This note concerns a cupin domain-containing protein from unclassified Microcoleus (the sequence may be one domain of it) and an 84-residue minibinder made against it.

Target sequence: MTIVRGNNADKFEVPGVIVTKIAAPSTGASEVLMFHAELEPGALNPTHVHDHEEIVYCMAGTMKGTIGDREVELQAGDTMIVPPHVYHNLVNHGEEQLEVICAMPAGTQNWDDQNQRMSPPPWTL

Starting binder sequence: PPRWEAEAVRRFRDGDADVVVVRLTAPRTGKSWLIWSITRDGRERLALSDSSDPDDRDAPLYMFSAPRAALAAVNAELARVLGR

The predicted pose of the binder on its target:
Amino acid sequence: MTIVRGNNADKFEVPGVIVTKIAAPSTGASEVLMFHAELEPGALNPTHVHDHEEIVYCMAGTMKGTIGDREVELQAGDTMIVPPHVYHNLVNHGEEQLEVICAMPAGTQNWDDQNQRMSPPPWTL
Amino acid sequence: PPRWEAEAVRRFRDGDADVVVVRLTAPRTGKSWLIWSITRDGRERLALSDSSDPDDRDAPLYMFSAPRAALAAVNAELARVLGR
Repeated sequence: MTIVRGNNADKFEVPGVIVTKIAAPSTGASEVLMFHAELEPGALNPTHVHDHEEIVYCMAGTMKGTIGDREVELQAGDTMIVPPHVYHNLVNHGEEQLEVICAMPAGTQNWDDQNQRMSPPPWTL
Repeated sequence: PPRWEAEAVRRFRDGDADVVVVRLTAPRTGKSWLIWSITRDGRERLALSDSSDPDDRDAPLYMFSAPRAALAAVNAELARVLGR
């Protein structure tokens, strides 16, 4: 049993986005990973796909995206459930910070929109 | 006014891919990242390097989110370097 204290959580800064590792293999979670992302206005998570289900909970702000052929829009409190092998993207189309919490199986792999395998980001390891 | 800045810092062939490494710098903080543009068979993809060293060709490359203005800066610099 492991407690991860939020004020000691690893943070990662990429362009226009701050990601907080909530739970991952490096923190003692063996089956499920979880992270929080703060996206500034206009930030785009480009189209990609995973080999496992992803849950994206919109915690604050609004976002638009595509899941397969469907266009979606989420506001705070909404959840997006992305099946494995389904291309998806999202954008903070609003004028306020977007915050999401994401969860997926530990060890989930990802591929870009040209079907190239990408390294797992450090907040999932 | 401060804006995202992008500068190509390396270019090389990796097999059949043409790689341009772009340093992307944030307007307010001055923090920077290395973005790899990898073109194979006329298809371009962008990836974020896990390394701040433009000569580290073995660092993991991962997909990343970024503001449209940051991507626009990267794409403008790529257009300049690649003659597009």

The structures, contacts and binding changes given here are all the output of computational models; none of them was measured.

## Design 1: E44V

Position 44 lies on the binder's fourth strand. In the starting design, the first incumbent, E44 reached the target only through its backbone, which hydrogen-bonded to the target's Q114. The replacement exchanged a charged side chain for a small, nonpolar one.

It was predicted to be neutral, and the incumbent stayed. V44 kept the backbone hydrogen bond to Q114. The likely reason is that the glutamate side chain had contributed little, since the contact did not depend on it.

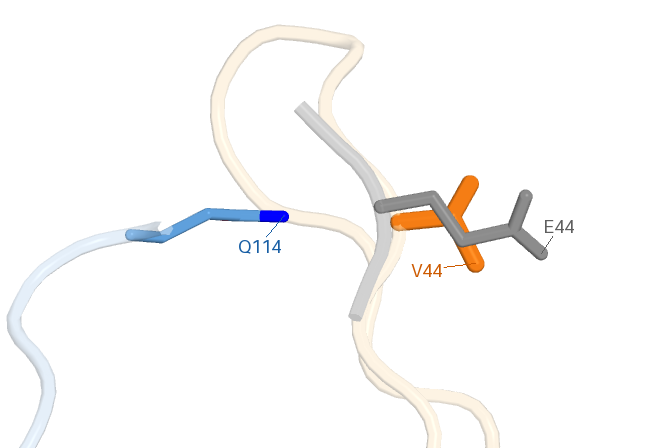
Close-up of E44V beside the target's Q114, with the old side chain in gray, the new one in orange and the target's residues in blue. In every panel, a dashed line is a polar contact in that particular model; the text counts only contacts that most of the models share.

## Design 2: Y62Q

Y62 sits in a binder loop, where its ring lay against the target's S119, P121, P122 and W123. The replacement put a flexible, polar amide in place of the aromatic ring.

Predicted affinity decreased, and the incumbent was kept. Q62 made only slight contact with the target's M118, S119, P121 and P122, and none with W123. Glutamine has no ring to lay against prolines and a tryptophan, which probably explains the loss.

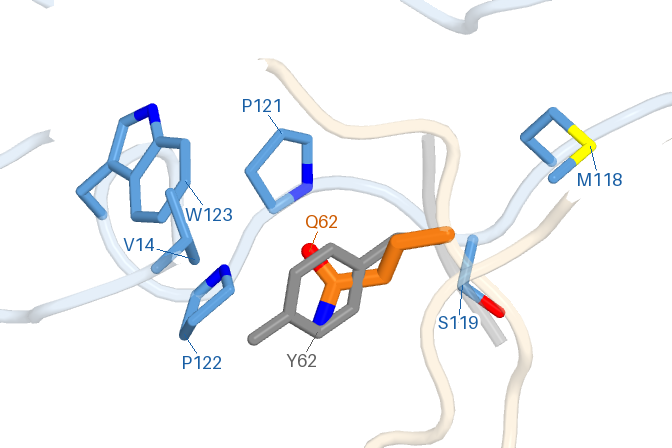
Close-up of Y62Q near the target's S119, P121, P122 and W123.

## Design 3: P67W

P67, at the end of the same loop, was packed against the target's P15, G16 and E40. The replacement introduced a much larger aromatic side chain.

The modelled interaction got weaker, and P67 was retained. W67 still touched G16 and E40 but no longer P15, and the neighboring binder residue S65 lost its contact with the target's N45. The indole was probably too bulky for a place that the compact proline had filled well.

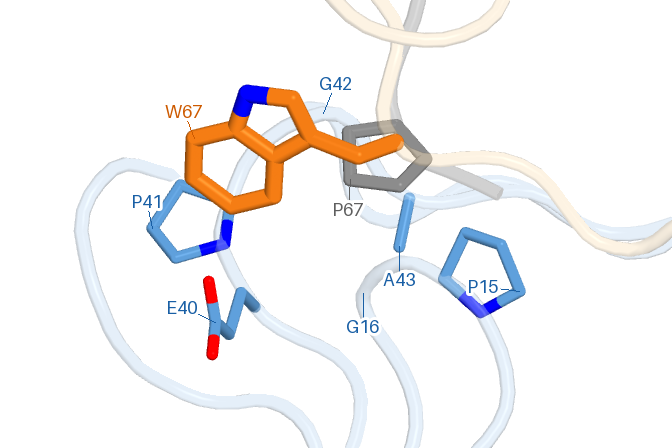
Close-up of P67W near the target's P15, G16 and E40.

## Design 4: E44T

This design returned to strand position 44, where the incumbent's E44 hydrogen-bonded to the target's Q114 through its backbone. The replacement was a small side chain with a hydroxyl group.

No real change in affinity was predicted, so the incumbent stood. T44 preserved the backbone hydrogen bond. As with valine, the side chain itself seemed to matter little here.

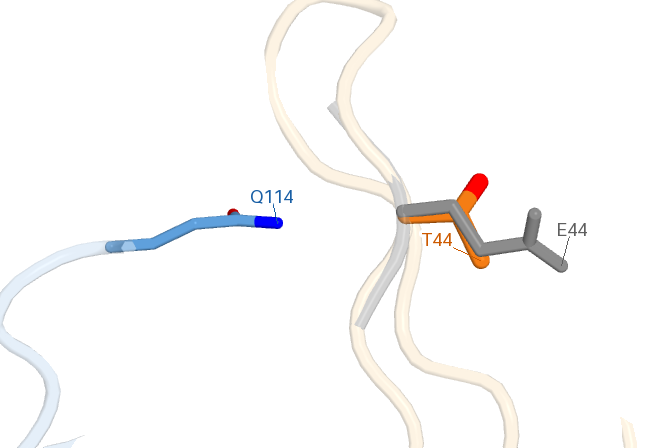
Close-up of E44T beside the target's Q114.

## Design 5: Y62W

Y62, the loop residue touching the target's S119, P121, P122 and W123, was exchanged for a larger aromatic.

The replacement was predicted to be neutral and was not carried forward. W62 packed against the target's V14 and P122 instead. Around it, the binder's L48 gained contact with P15 and P67 with A43, while M63 lost M118 and S65 lost N45. A second aromatic residue could evidently be modelled here, perhaps with its gains offset by the losses nearby.

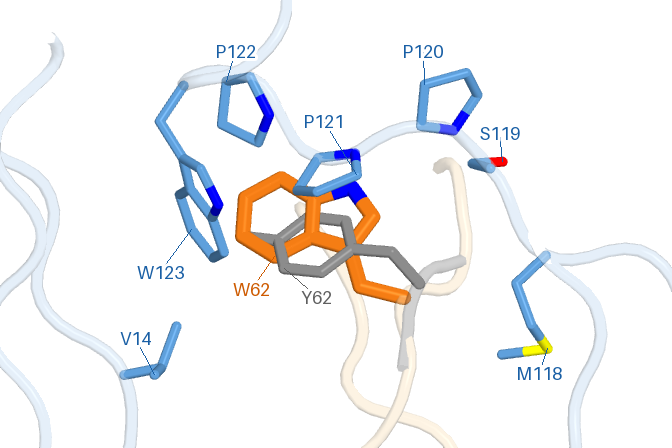
Close-up of Y62W near the target's V14, S119, P121, P122 and W123.

## Design 6: W33L, M63Y and S65Y

Three positions changed together. W33, on the third strand, packed against the target's E13, V14 and P15, and its side chain hydrogen-bonded to the backbone of E13. In the loop, M63 touched P46, H48 and M118, and S65 touched N45. The replacements removed one large aromatic and added two others.

The combination was predicted to be strongly deleterious, and the incumbent remained. The model gave no reliable placement for the new side chains, so their contacts cannot be compared. Leucine cannot form the side-chain hydrogen bond that W33 made, but the loss cannot be assigned to any one replacement.

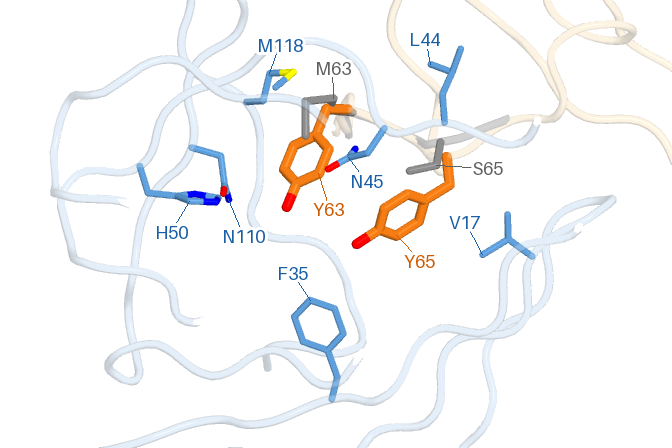
Close-up of M63Y and S65Y near the target's L44, N45 and M118.

## Design 7: K31N

K31, on the third strand, lay against the target's E13, an acidic residue. The replacement gave up the positive charge for a shorter, neutral amide.

Predicted affinity was essentially unchanged, and K31 stayed in the incumbent. N31 hydrogen-bonded to E13. A polar contact with the glutamate may have made up for the lost charge.

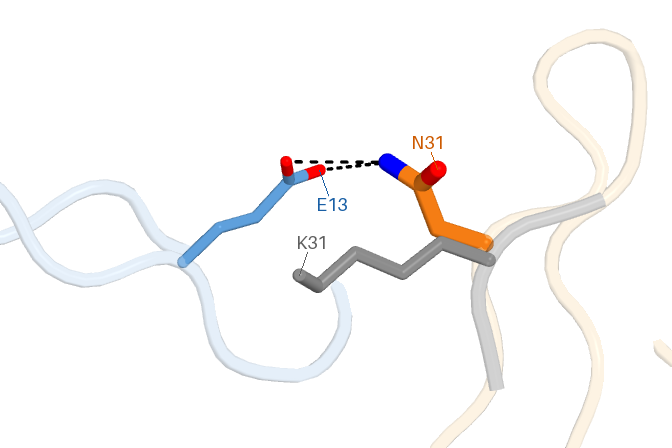
Close-up of K31N beside the target's E13.

## Design 8: P60Y, M63Q and A66E

All three replacements fell in the loop. P60 made slight contact with the target's S119, M63 packed against P46, H48 and M118, and A66 formed a backbone-to-backbone hydrogen bond with L44. They brought in an aromatic ring, an amide and a negative charge, respectively.

The modelled interaction became much weaker, and none of the three was adopted. No trustworthy arrangement of the new residues emerged, so the contacts do not explain the result. Nor does the design show whether any one of them, M63Q included, was harmful by itself.

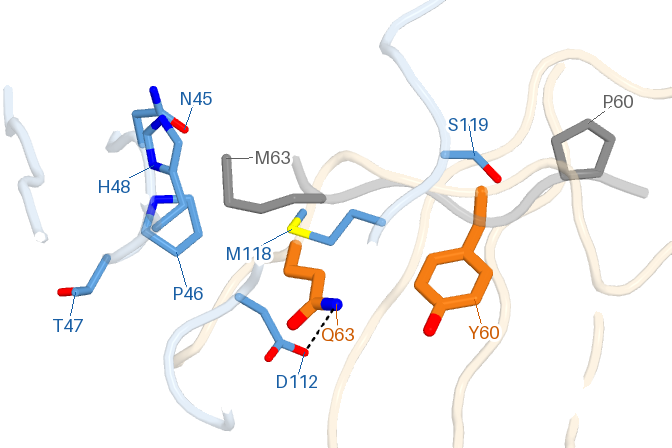
Close-up of P60Y and M63Q near the target's P46, H48, M118 and S119.

## Design 9: A47G

A47, on the fourth strand, only grazed the target's M118. The replacement removed its single methyl group.

It was predicted to be neutral, leaving the incumbent in place. G47 had the same marginal contact with M118, as might be expected when so small a group is lost at the edge of the interface.

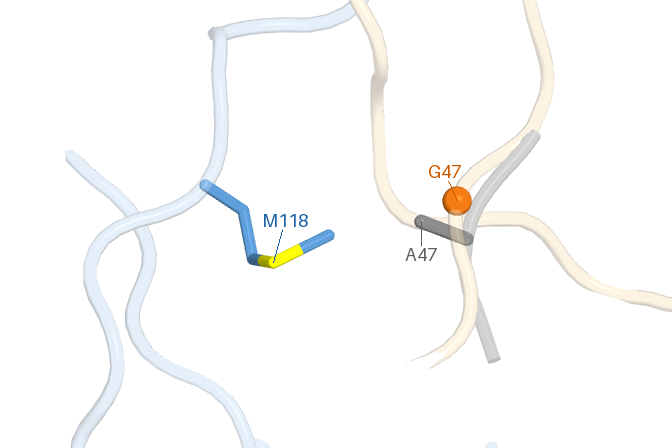
Close-up of A47G beside the target's M118.

## Design 10: E44W, Y62Q and R68Y

This design combined a bulky aromatic at strand position 44, glutamine again at loop position 62, and tyrosine at position 68 on the first helix. E44 and R68 both used their backbones, hydrogen-bonding to the target's Q114 and to the backbone of G42. Y62 packed against S119, P121, P122 and W123.

Predicted affinity fell sharply, and the incumbent was unchanged. Both backbone hydrogen bonds survived, and Y68 gained contact with the target's V91, but Q62 was again only loosely engaged. The missing ring at 62 probably contributed, since Y62Q alone was also predicted to weaken binding. The shares of the other two replacements are unknown.

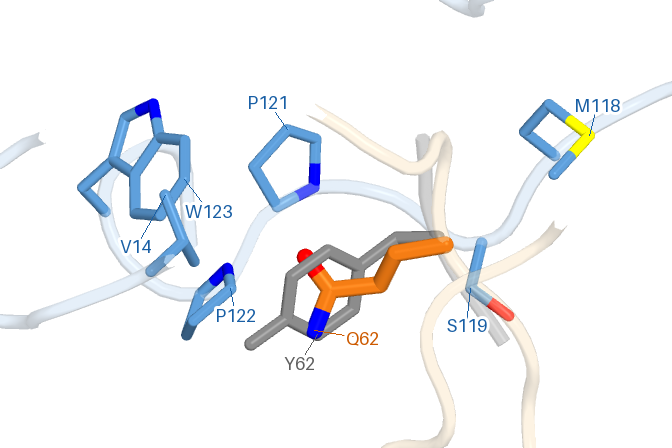
Close-up of Y62Q, from the combined design, near the target's S119, P121, P122 and W123.

## Design 11: W4Y, A66I and L71M

W4, in a loop near the start of the binder, packed against the target's P15. A66 made its backbone hydrogen bond with L44, and L71, on the first helix, brushed the same residue. The replacements were a smaller aromatic, a larger aliphatic and a flexible thioether.

The combination was predicted to be deleterious, and the incumbent was retained. Y4 made only weak contact with P15, G16 and E40, I66 kept the backbone hydrogen bond, and M71 had no lasting contact. Elsewhere, the binder's K31 formed a salt bridge with E13 and R43 reached Q114. Poorer packing by Y4 may have outweighed these gains, though the three effects cannot be separated.

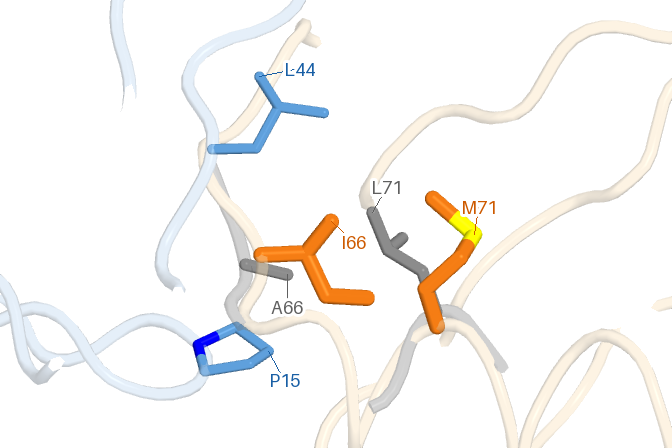
Close-up of A66I and L71M near the target's P15 and L44.

## Design 12: K31R, L48F and M63T

K31 lay against the target's E13, L48, on the fourth strand, against V14, and M63 against P46, H48 and M118. The replacements kept the charge at 31, added a ring at 48 and shortened the side chain at 63.

The modelled interaction weakened, and the incumbent held. R31 both packed against E13 and formed a salt bridge with it, and F48 touched P15 as well as V14. T63, however, made only faint contact with N45, N110 and M118. S65 swapped its packing on N45 for a hydrogen bond to the backbone of L44. The short threonine is a plausible cause, but it was not tested alone.

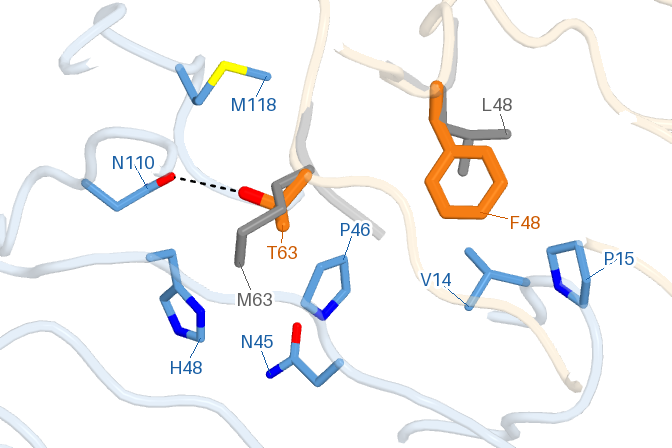
Close-up of L48F and M63T near the target's V14, P15, P46, H48 and M118.

## Design 13: L24E, Y62H and P67S

L24, on the second strand, packed against the target's P15, Y62 against S119, P121, P122 and W123, and P67 against P15, G16 and E40. The replacements introduced a negative charge, a smaller aromatic and a small polar residue.

Predicted affinity dropped by a large margin, and nothing was carried forward. The binder shifted on the target. E24 still touched P15, but H62 reached only M118 and S119, and S67 was weakly engaged. K31 lost E13, W33 lost its hydrogen bond to the backbone of E13, and E44 lost its own to Q114. W4 gained E13 and V14, and R45 formed a salt bridge with D113. Losing nonpolar surface at several places probably loosened the fit, but no single replacement can be blamed.

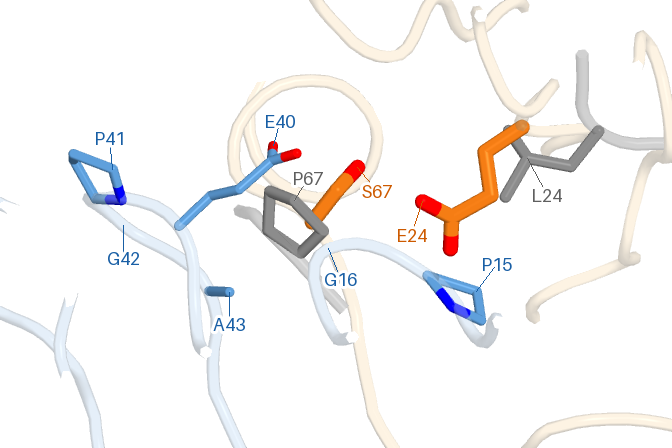
Close-up of L24E and P67S near the target's P15, G16 and E40.

## Design 14: A47V, D50L and Y62W

A47 only grazed the target's M118, D50, in a loop, had no lasting contact, and Y62 packed against S119, P121, P122 and W123. All three replacements enlarged the nonpolar surface.

Together they were predicted to be neutral, so the incumbent remained. V47 still made marginal contact with M118, L50 packed against P122, and W62 touched P121 and W123. S65 lost N45. The new contact at 50 may simply have balanced losses elsewhere.

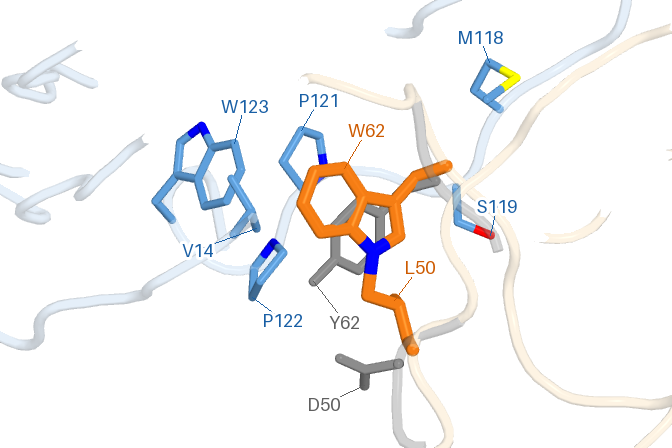
Close-up of D50L and Y62W near the target's M118, P121, P122 and W123.

## Design 15: P60D, M63Q and L71F

P60 made slight contact with the target's S119, M63 packed against P46, H48 and M118, and L71 brushed L44. The replacements placed an acid and an amide in the loop and an aromatic ring on the helix.

Predicted affinity increased, and all three replacements entered the incumbent. D60 packed against S119. The side chain of Q63 hydrogen-bonded to N45, H48 and the backbone of P46 while still packing against P46 and H48. F71 packed against L44 and P46. More polar pairing at 63 and a larger nonpolar surface at 71 probably both helped, but their shares were not isolated.

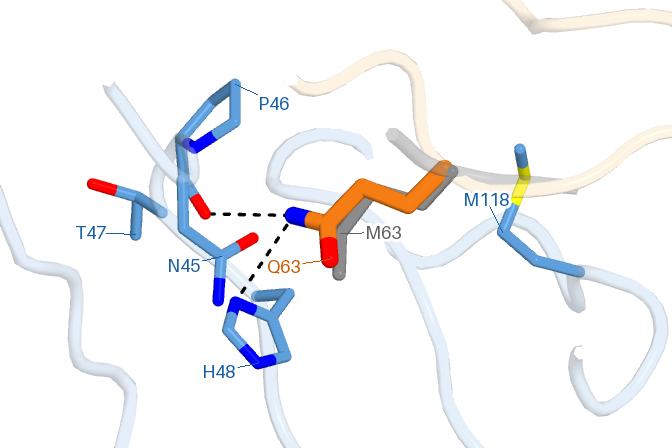
Close-up of M63Q near the target's N45, P46 and H48.

## Design 16: R43L, R45Y and Q63Y

Built on the new incumbent, this design altered R43, which made slight contact with the target's Q114, and R45, which formed a salt bridge with D112 and packed against Q116, both on the fourth strand. It also altered the newly adopted Q63, with its hydrogen bonds to N45, H48 and the backbone of P46.

The set was predicted to be strongly deleterious, and the incumbent stayed. The new side chains could not be placed with confidence. Neither leucine nor tyrosine carries the positive charge needed for a salt bridge with D112, which may be part of the reason.

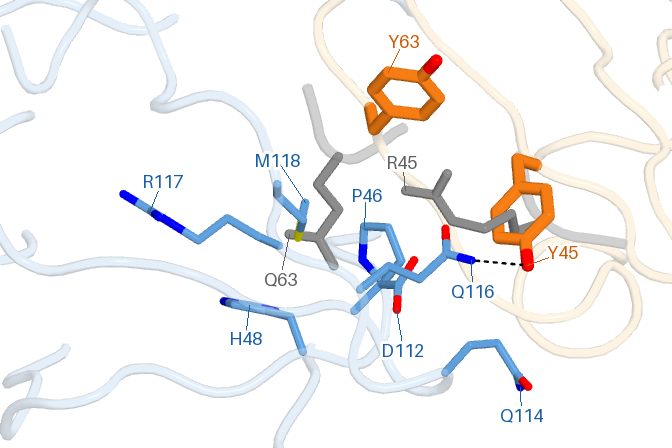
Close-up of R45Y and Q63Y near the target's P46, H48, D112 and Q116.

## Design 17: S65I

In the incumbent, the loop residue S65 hydrogen-bonded to the target's N45. The replacement gave up the hydroxyl group for a larger, branched nonpolar side chain.

It was predicted to be beneficial, and I65 joined the incumbent. I65 packed against N45 in place of the hydrogen bond. The greater nonpolar surface probably outweighed the lost polar contact.

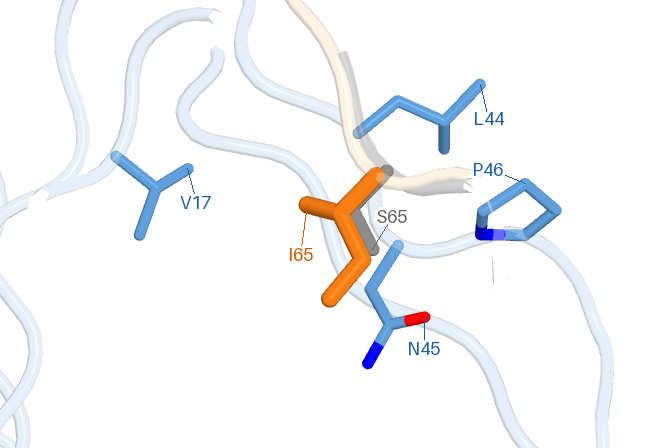
Close-up of S65I near the target's L44, N45 and P46.

## The overall best

The last incumbent was the best design overall, carrying P60D, M63Q, S65I and L71F. Its predicted affinity was much higher than that of the starting design.

Final binder sequence: PPRWEAEAVRRFRDGDADVVVVRLTAPRTGKSWLIWSITRDGRERLALSDSSDPDDRDADLYQFIAPRAAFAAVNAELARVLGR

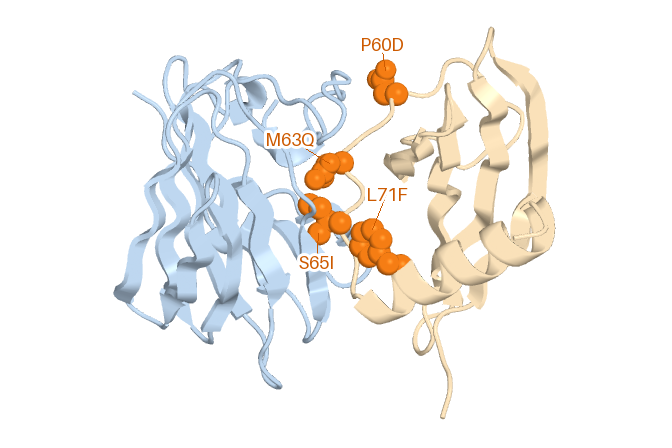
The whole final complex, with the target in pale blue, the binder in pale orange and the side chains that differ from the start shown as orange spheres.

## What this target wants from a binder

The predictions favor a broad aromatic residue at binder position 62, facing the target's S119 to W123 stretch. Tyrosine and tryptophan were about equal there, glutamine alone was worse, and histidine appeared only in a losing combination. At 67 they favor compact proline against P15, G16 and E40: tryptophan alone was worse, and serine failed in company.

Around N45 to H48, an amide at 63 and a nonpolar side chain at 65 look best. The isoleucine at 65 was tested alone. The glutamine at 63 succeeded alongside P60D and L71F but also appeared in a failed set, so its value depends on its partners or remains uncertain. Phenylalanine at 71, against L44 and P46, carries a similar doubt.

Near E13, a side chain able to make polar contact suits position 31, where lysine and asparagine were equivalent. Keeping W4 and W33 against the E13 to P15 edge, and R45 opposite D112, is also prudent, though their replacements were tested only in combinations. Positions 44 and 47 tolerated small side chains, and at 44 the backbone makes the contact.

What to avoid, on these predictions, is losing the ring at 62 or forcing bulk into 67. Changing several contact residues at once is also risky, as most such sets were predicted to weaken binding.